The target is a CinA family protein from Pseudomonadota, or possibly one domain of it. The site for this 64-residue minibinder spans the target's N-terminal helix, a helix near its C-terminus, and a neighbouring strand and loop.

Target sequence: MDHLYSLAKQLGDVLADAQLTITTAESCTGGGIAYCLTDVAGSSQWFHQAFVTYSNDAKQRLVKVPDMALEQYGAVSEPVVTAMAEGAREHANADVAIAVSGVAGPSGGSEEKPVGTVWFAWAWREDETETEVCHFDGHRRQVREQTIAHALGHVLNRLQ

Starting binder sequence: QLYDPDFSVFAFKKKDKDGNNVYHFYILDGDKLHIWRVTSSDPGDTMETVGRRVLAELRRRKAQ

Co-folded model of the target and the binder:
Amino acid sequence: MDHLYSLAKQLGDVLADAQLTITTAESCTGGGIAYCLTDVAGSSQWFHQAFVTYSNDAKQRLVKVPDMALEQYGAVSEPVVTAMAEGAREHANADVAIAVSGVAGPSGGSEEKPVGTVWFAWAWREDETETEVCHFDGHRRQVREQTIAHALGHVLNRLQ
Amino acid sequence: QLYDPDFSVFAFKKKDKDGNNVYHFYILDGDKLHIWRVTSSDPGDTMETVGRRVLAELRRRKAQ
Repeated sequence: MDHLYSLAKQLGDVLADAQLTITTAESCTGGGIAYCLTDVAGSSQWFHQAFVTYSNDAKQRLVKVPDMALEQYGAVSEPVVTAMAEGAREHANADVAIAVSGVAGPSGGSEEKPVGTVWFAWAWREDETETEVCHFDGHRRQVREQTIAHALGHVLNRLQ
Repeated sequence: QLYDPDFSVFAFKKKDKDGNNVYHFYILDGDKLHIWRVTSSDPGDTMETVGRRVLAELRRRKAQ
């Protein structure tokens, strides 16, 4: 937990210095990314809103994920996480949006998407959306924590 | 879990698109966070072996 705070603090300093804002669309992390970001004092300067899209309906209603993407690829997929990030960025009018969708376990995995599978998307103002799939080890909380760390770490690395 | 008497370490491993292991280390040194990423194609590498090399290098840099 102290590691996630330190990571969020460093990212917040970079965002503040660059006068950038960030938002999130979170599924498997349940708002943990936003929690880590808002744990930083002064975060209201660079973090204004976030979306917890825990159900498929929430993904559609809050961040405009297309029905067809959910039906064809499922919630834990590149097309869905891309739509989540782009929808969140547009709705929040943010400079960057993080989206995560995955299988934290202990159940809900499949052969194609085993427990620990997490899709990431990072949508940028005036640039291409980045995506990545990761396969994390560990139990439910560990998968969620690794997801938060990677999501924030990627943005920090990109902006430095 | 990678134990170290001087540092608090949070670490995880993922695969890149080519199947290589990418080891991520978030190392607290007091208030300072060090972030290391190590890609390895060596099947003999583990979180522990890579982590020990990372921590040794961090100590070397701090001693300078």

The binder meets this site with three strands. On the first, Ser8 hydrogen-bonds to target His3, Phe10 reaches both target helices, Phe12 lies against target Phe136, Gln146 and His150, and Lys14 pairs with target Glu132. Binder Tyr26 and Leu28 on the second strand, and Leu33 on the third, cover the target's N-terminal region.

All structures and statements about binding here come from computation, with no experiment behind them. Each design is compared with the parent sequence, meaning the best-ranked sequence up to that point.

## Design 1: F12Y

F12Y is predicted to improve binding greatly and is carried forward. On the binder's first strand, Tyr12 keeps the contacts that phenylalanine makes with target Phe136, Gln146 and His150, and adds a hydrogen bond to His150. That bond probably explains the gain, even though binder Phe10 and Tyr26 lose hydrogen bonds to target His3 and Ala149, respectively.

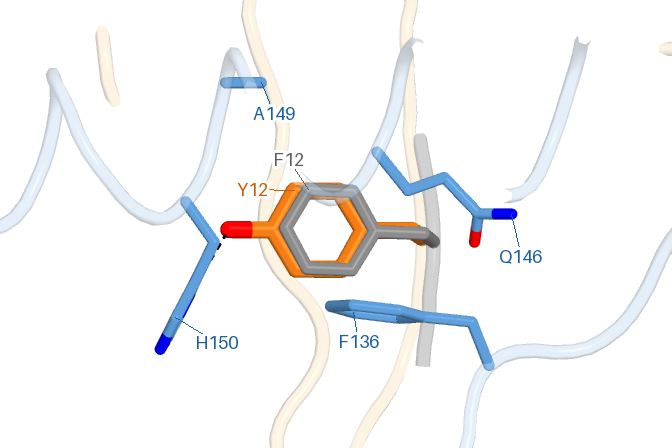
F12Y beside target Phe136, Gln146, Ala149 and His150, with the old side chain gray, the new one orange and target residues blue. Each close-up shows one of several predicted models, with close polar atoms joined by dashes; the text follows the consensus of the predictions, so the two can differ.

## Design 2: Y26L and R37N

With Y26L and R37N together, the design ranks better and becomes the parent sequence. On the second strand, Tyr26 contacts target His3, Leu7 and Ala149, whereas the smaller Leu26 reaches only His3. On the third, Arg37 rests against target Asn157 and hydrogen-bonds to it, while Asn37 makes no lasting contact. These lost contacts do not explain the gain, and neither replacement can be credited alone.

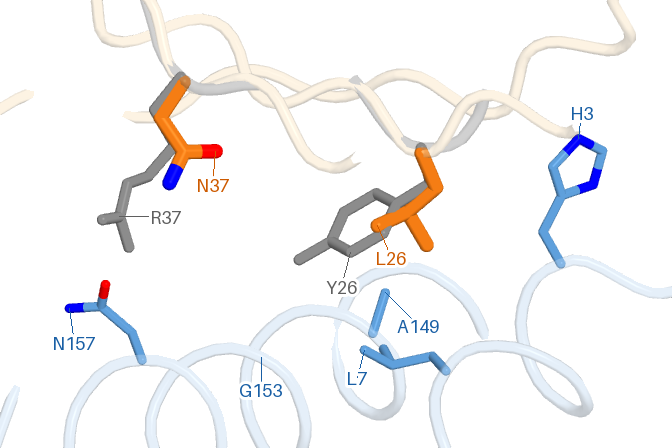
Y26L and R37N with target His3, Leu7, Ala149, Gly153 and Asn157.

## Design 3: L28S

The modelled interface deteriorates sharply with L28S, so leucine stays. Binder Leu28, on the second strand, lies against target Asp2 and His3, but serine only grazes His3. A small polar side chain apparently cannot supply the nonpolar bulk that covers the start of the target helix.

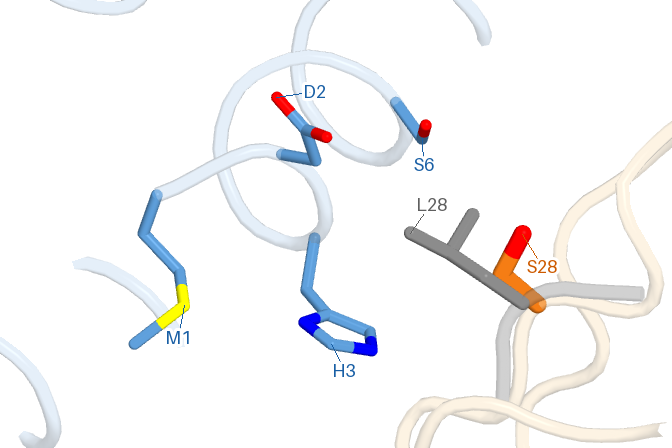
L28S with target Met1, Asp2, His3 and Ser6.

## Design 4: Y12T

Y12T ranks far worse and is dropped. Binder Tyr12 spreads across target Phe136, Gln146 and His150 and hydrogen-bonds to the histidine; with threonine, the binder cannot be placed reliably on the target. Threonine also has a hydroxyl, but presumably lacks the reach and the broad surface of the ring.

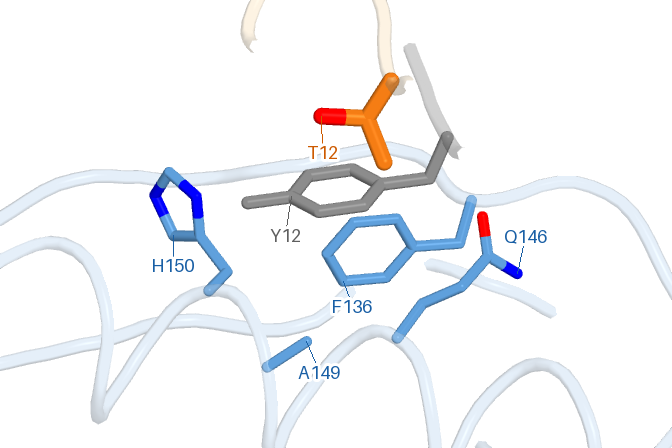
Y12T with target Phe136, Gln146, Ala149 and His150.

## Design 5: F10Y and L33Y

The pair F10Y and L33Y is predicted to impair binding severely, and neither is kept. In the parent sequence, Phe10 sits among target His3, Glu145, Gln146 and Ala149, while Leu33 meets target Ser6 and Leu7. The variant yields no dependable bound structure. An added hydroxyl at position 10 or a bulky ring at 33 could disturb the fit, but their effects cannot be separated.

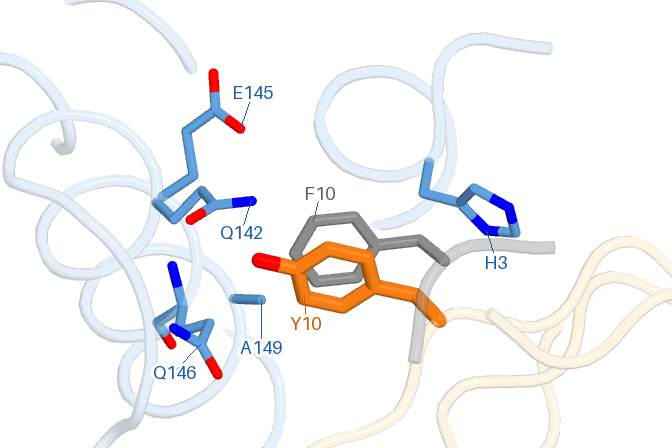
F10Y with target His3, Gln142, Glu145, Gln146 and Ala149.

## Design 6: L26M

L26M ranks worse, leaving the parent sequence unchanged. Binder Leu26 touches target His3, and the longer methionine reaches target Leu7 as well, so the contacts alone do not explain the decline. One possibility is that the flexible, unbranched chain fits less well here than compact leucine.

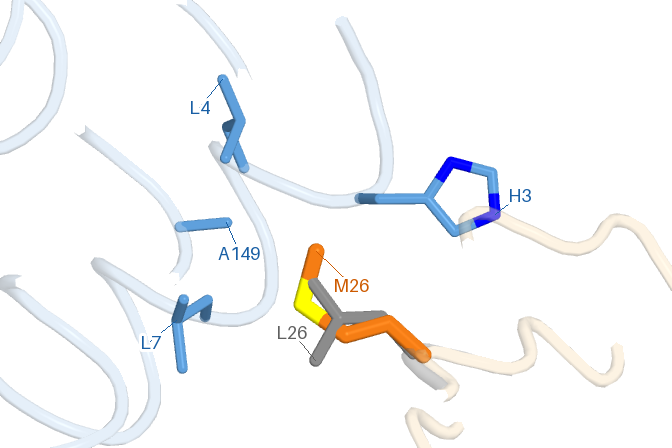
L26M with target His3, Leu4, Leu7 and Ala149.

## Design 7: Y12E

With Y12E the modelled interface deteriorates greatly, and tyrosine is retained. The variant has no trustworthy placement to compare with that of Tyr12 against target Phe136, Gln146 and His150. Glutamate could in principle accept a hydrogen bond from histidine, but it trades an aromatic surface for a charge that is costly to bury. Together with Y12T, this suggests that the ring matters.

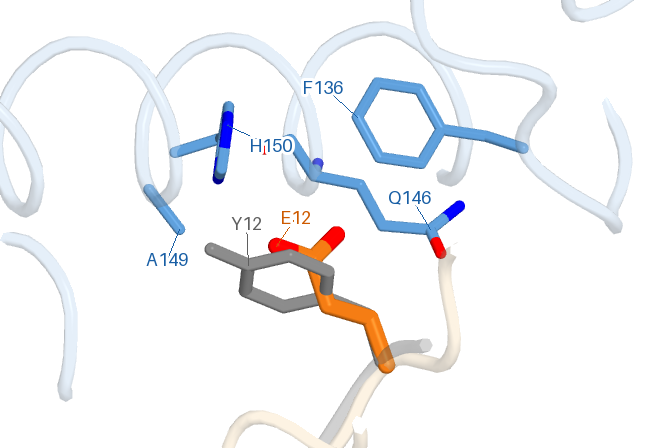
Y12E, laid onto the earlier design's pose, with target Phe136, Gln146, Ala149 and His150.

## Design 8: D18N

D18N ranks about the same and is not adopted. Neither aspartate nor asparagine in this binder loop keeps contact with the target, which is probably why removing the negative charge matters little.

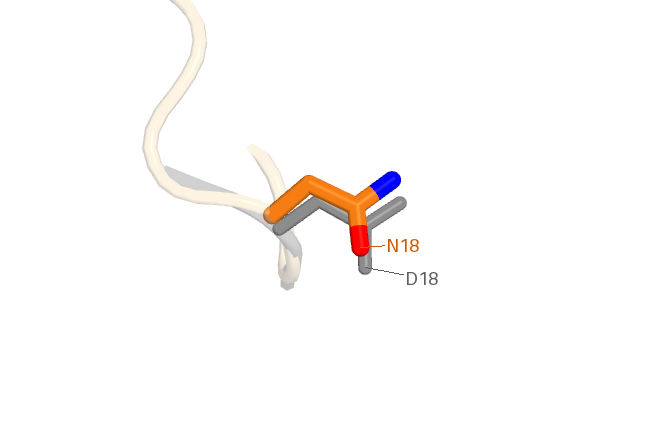
D18N, with no target residue near enough to draw.

## Design 9: K14L

K14L leaves predicted binding essentially unchanged, so the parent sequence stands. Lys14, on the first strand, contacts target Glu132, Cys134 and His150 and forms a salt bridge with Glu132. Leucine gives up the bridge and settles against target Cys134 and Phe136. Either nonpolar packing compensates, or the bridge contributes little, as is common for charge pairs exposed to water.

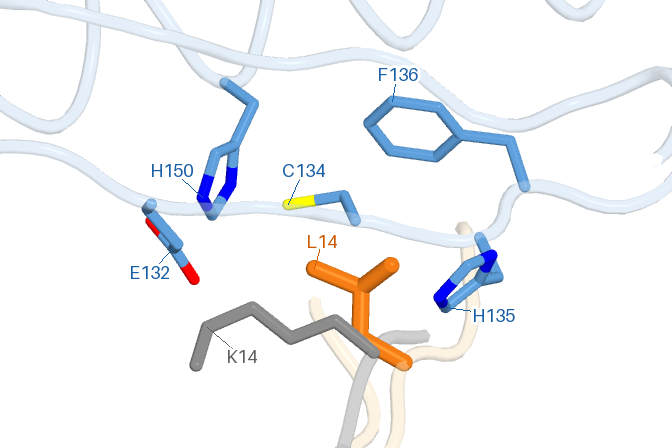
K14L with target Glu132, Cys134, His135, Phe136 and His150.

## Design 10: K14T

The modelled interface improves with K14T, which enters the parent sequence. Binder Thr14 keeps only the contact with target Cys134, losing lysine's contact with His150 and its salt bridge to Glu132. The contacts offer no clear reason for the gain. Threonine is branched at its beta carbon and favors strands, so it may support the local backbone better than lysine or leucine does.

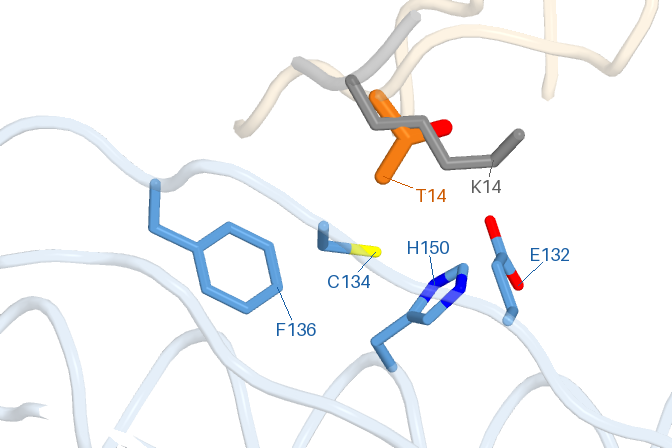
K14T with target Glu132, Cys134, Phe136 and His150.

## Design 11: K17Y

K17Y ranks level with the parent sequence and is set aside. Lys17, in a binder loop, only brushes target Thr131, and tyrosine finds no stable partner. There seems to be little to lose here, and the ring adds no packing against the target.

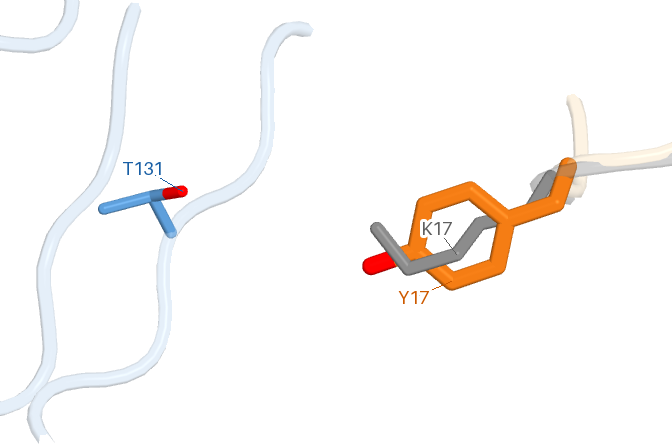
K17Y with target Thr131.

## Design 12: G44A

G44A has no appreciable effect on predicted binding, and glycine remains. Neither residue engages the target from this binder loop. Glycine often permits turns that other residues strain, but this loop appears to tolerate a methyl group.

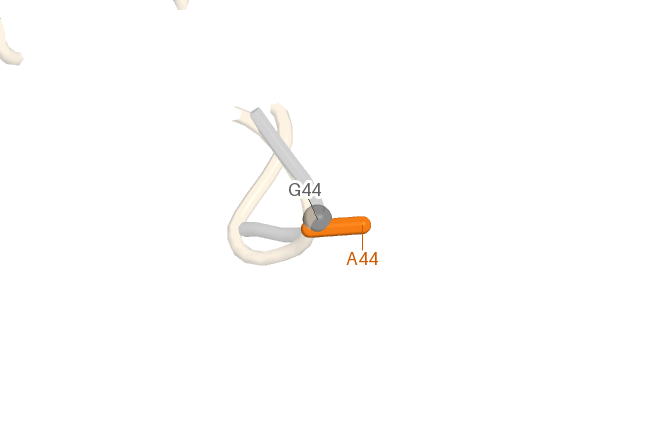
G44A, with no target residue within drawing range.

## Design 13: Y12W

Y12W ranks about equal to the parent sequence, which keeps tyrosine. Binder Tyr12 here contacts target Phe136, Gln146, Ala149 and His150. Tryptophan loses Phe136 but preserves the rest, including the hydrogen bond to His150. Elsewhere, binder Thr14 gains contact with target His150, and binder Leu26 with target Leu7. The variants at position 12 suggest a preference for an aromatic ring that can also form a hydrogen bond.

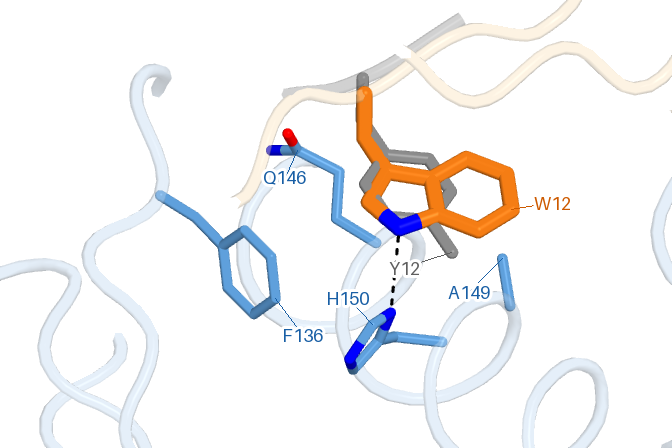
Y12W with target Phe136, Gln146, Ala149 and His150.

## Design 14: Y3E

The modelled interface holds steady with Y3E, which is not carried forward. Exchanging a ring for a negative charge is a large chemical change, but neither side chain in this N-terminal binder loop has a persistent target contact. The contrast with Y12E shows how much a replacement's effect depends on its location.

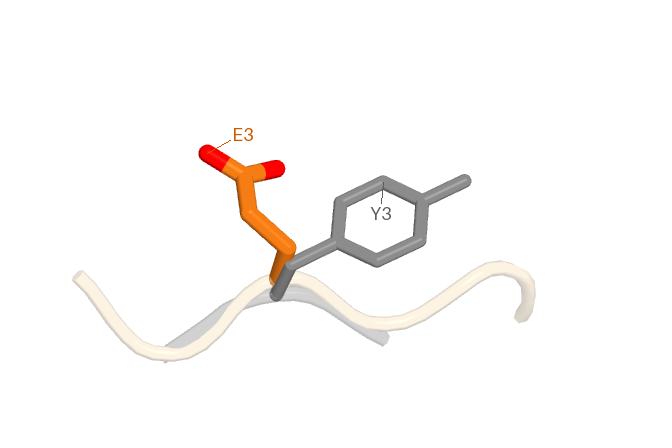
Y3E, with no target residue close enough to show.

## Design 15: I35Y

I35Y is predicted to impair binding and is discarded. Ile35, on the third strand, lightly touches target Leu7, Gln10 and Leu156. Tyrosine instead lies against target Gly153 and Asn157, and binder Leu26 gains contact with target Leu7. The added packing does not account for the decline; the ring may be too bulky, or strand-favoring isoleucine may suit the binder's sheet better.

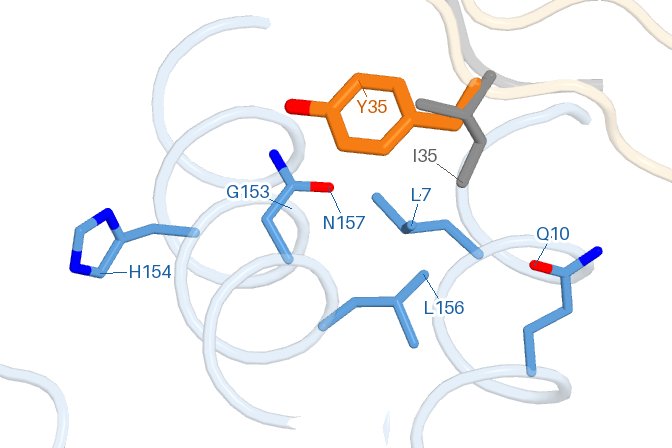
I35Y with target Leu7, Gln10, Gly153, His154, Leu156 and Asn157.

## Design 16: D31L

With D31L the ranking hardly moves, and aspartate stays. Asp31, in a binder loop, makes only marginal contact with target Met1, and leucine makes none that lasts. A hydrophobic side chain presumably offers little without a surface to cover.

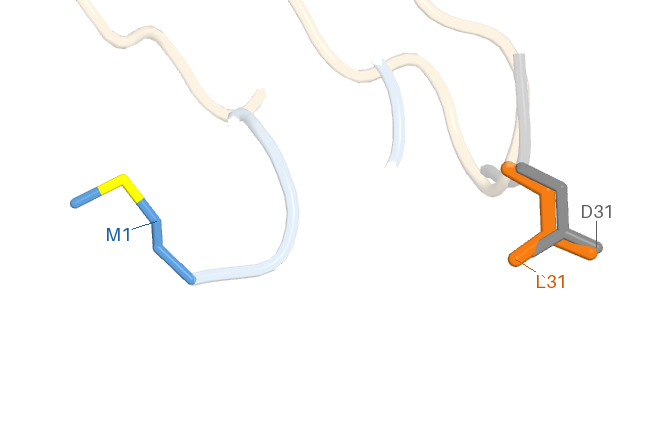
D31L with target Met1.

## Design 17: T14S

T14S ranks worse, so threonine is kept. Without threonine's methyl group, binder residue 14 shifts its contact from target Cys134 to Phe136. Polar contacts appear elsewhere: binder Lys13 forms a salt bridge with target Asp137, and binder Lys15 and Phe10 form backbone hydrogen bonds with target His135 and His3, respectively. However, Phe10 loses its packing against target Gln146 and Ala149, and binder Leu33 loses target Ser6. The binder seems to shift, giving up packing that the new bonds do not repay.

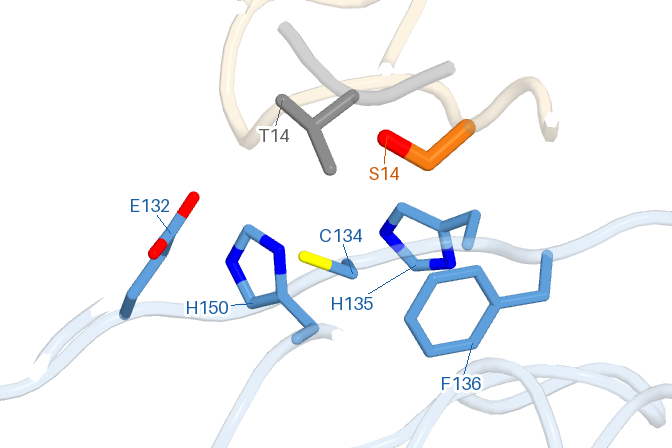
T14S with target Glu132, Cys134, His135, Phe136 and His150.

## Design 18: T49S

T49S is predicted to leave binding much as it is, and is not adopted. This replacement also removes a methyl group, but in the binder's helix, where neither residue holds a contact with the target.

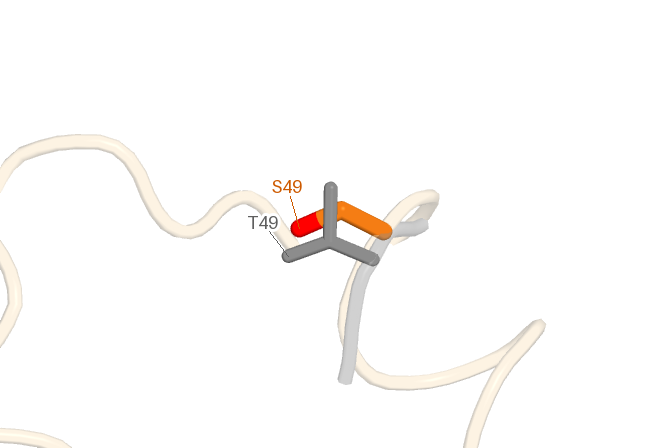
T49S, with no target residue near enough to appear.

## Design 19: K32E

K32E ranks on a par with the parent sequence, which retains lysine. Although it adjoins binder Leu33 on the third strand, position 32 has no sustained target contact with either charge. Neighbouring side chains in a strand usually point to opposite faces, which may explain the tolerance.

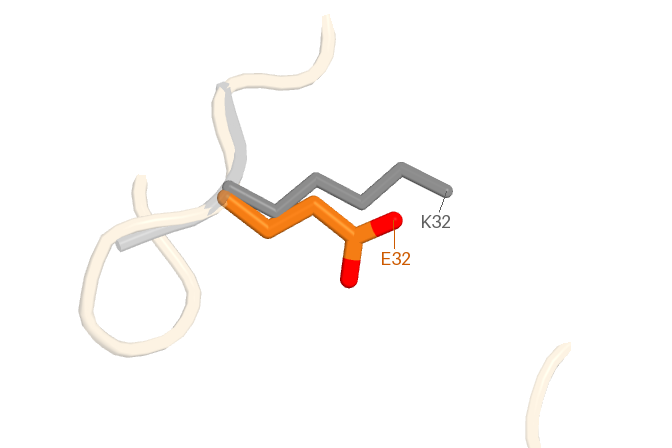
K32E, with no target residue close enough to draw.

## What the target wants from a binder

The best overall is design 10, which carries F12Y, Y26L, R37N and K14T. It ranks far better than the start, and its interface is predicted with confidence.

Final binder sequence: QLYDPDFSVFAYKTKDKDGNNVYHFLILDGDKLHIWNVTSSDPGDTMETVGRRVLAELRRRKAQ

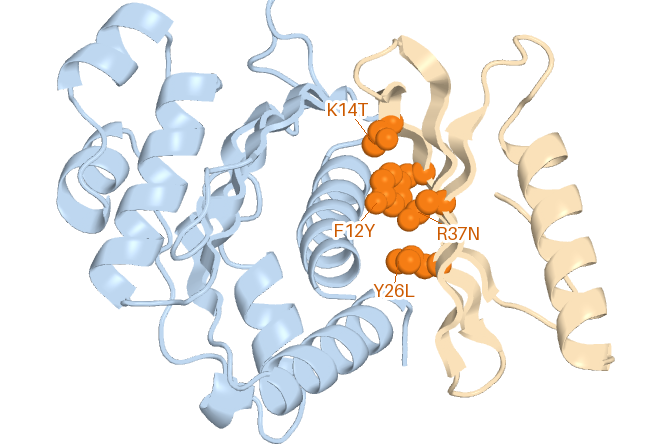
The final complex, with the target pale blue, the binder pale orange and side chains that differ from the start as orange spheres.

The predictions favor an interface carried by binder positions 8, 10, 12 and 14 on the first strand, 26 and 28 on the second, and 33 on the third. The clearest preference is at 12, for an aromatic side chain, tyrosine or tryptophan, that hydrogen-bonds to target His150. At 14, threonine against target Cys134 ranks best, with no need for a salt bridge. Leucine is favored at 28, over target Asp2 and His3, and is preferred to methionine at 26.

Binder Phe10 bridges the two target helices, and Leu33 covers target Ser6, Leu7 and Gln10, with a backbone hydrogen bond to Gln10. Both appear worth preserving, though they are only tested together. Binder Ser8 hydrogen-bonds to target His3 but is never varied.

The predictions argue against threonine or glutamate at 12, serine at 14 or 28, tyrosine at 35, and tyrosines at both 10 and 33. Single replacements with little or no target contact before and after make little difference, and extra contacts alone do not ensure better predicted binding.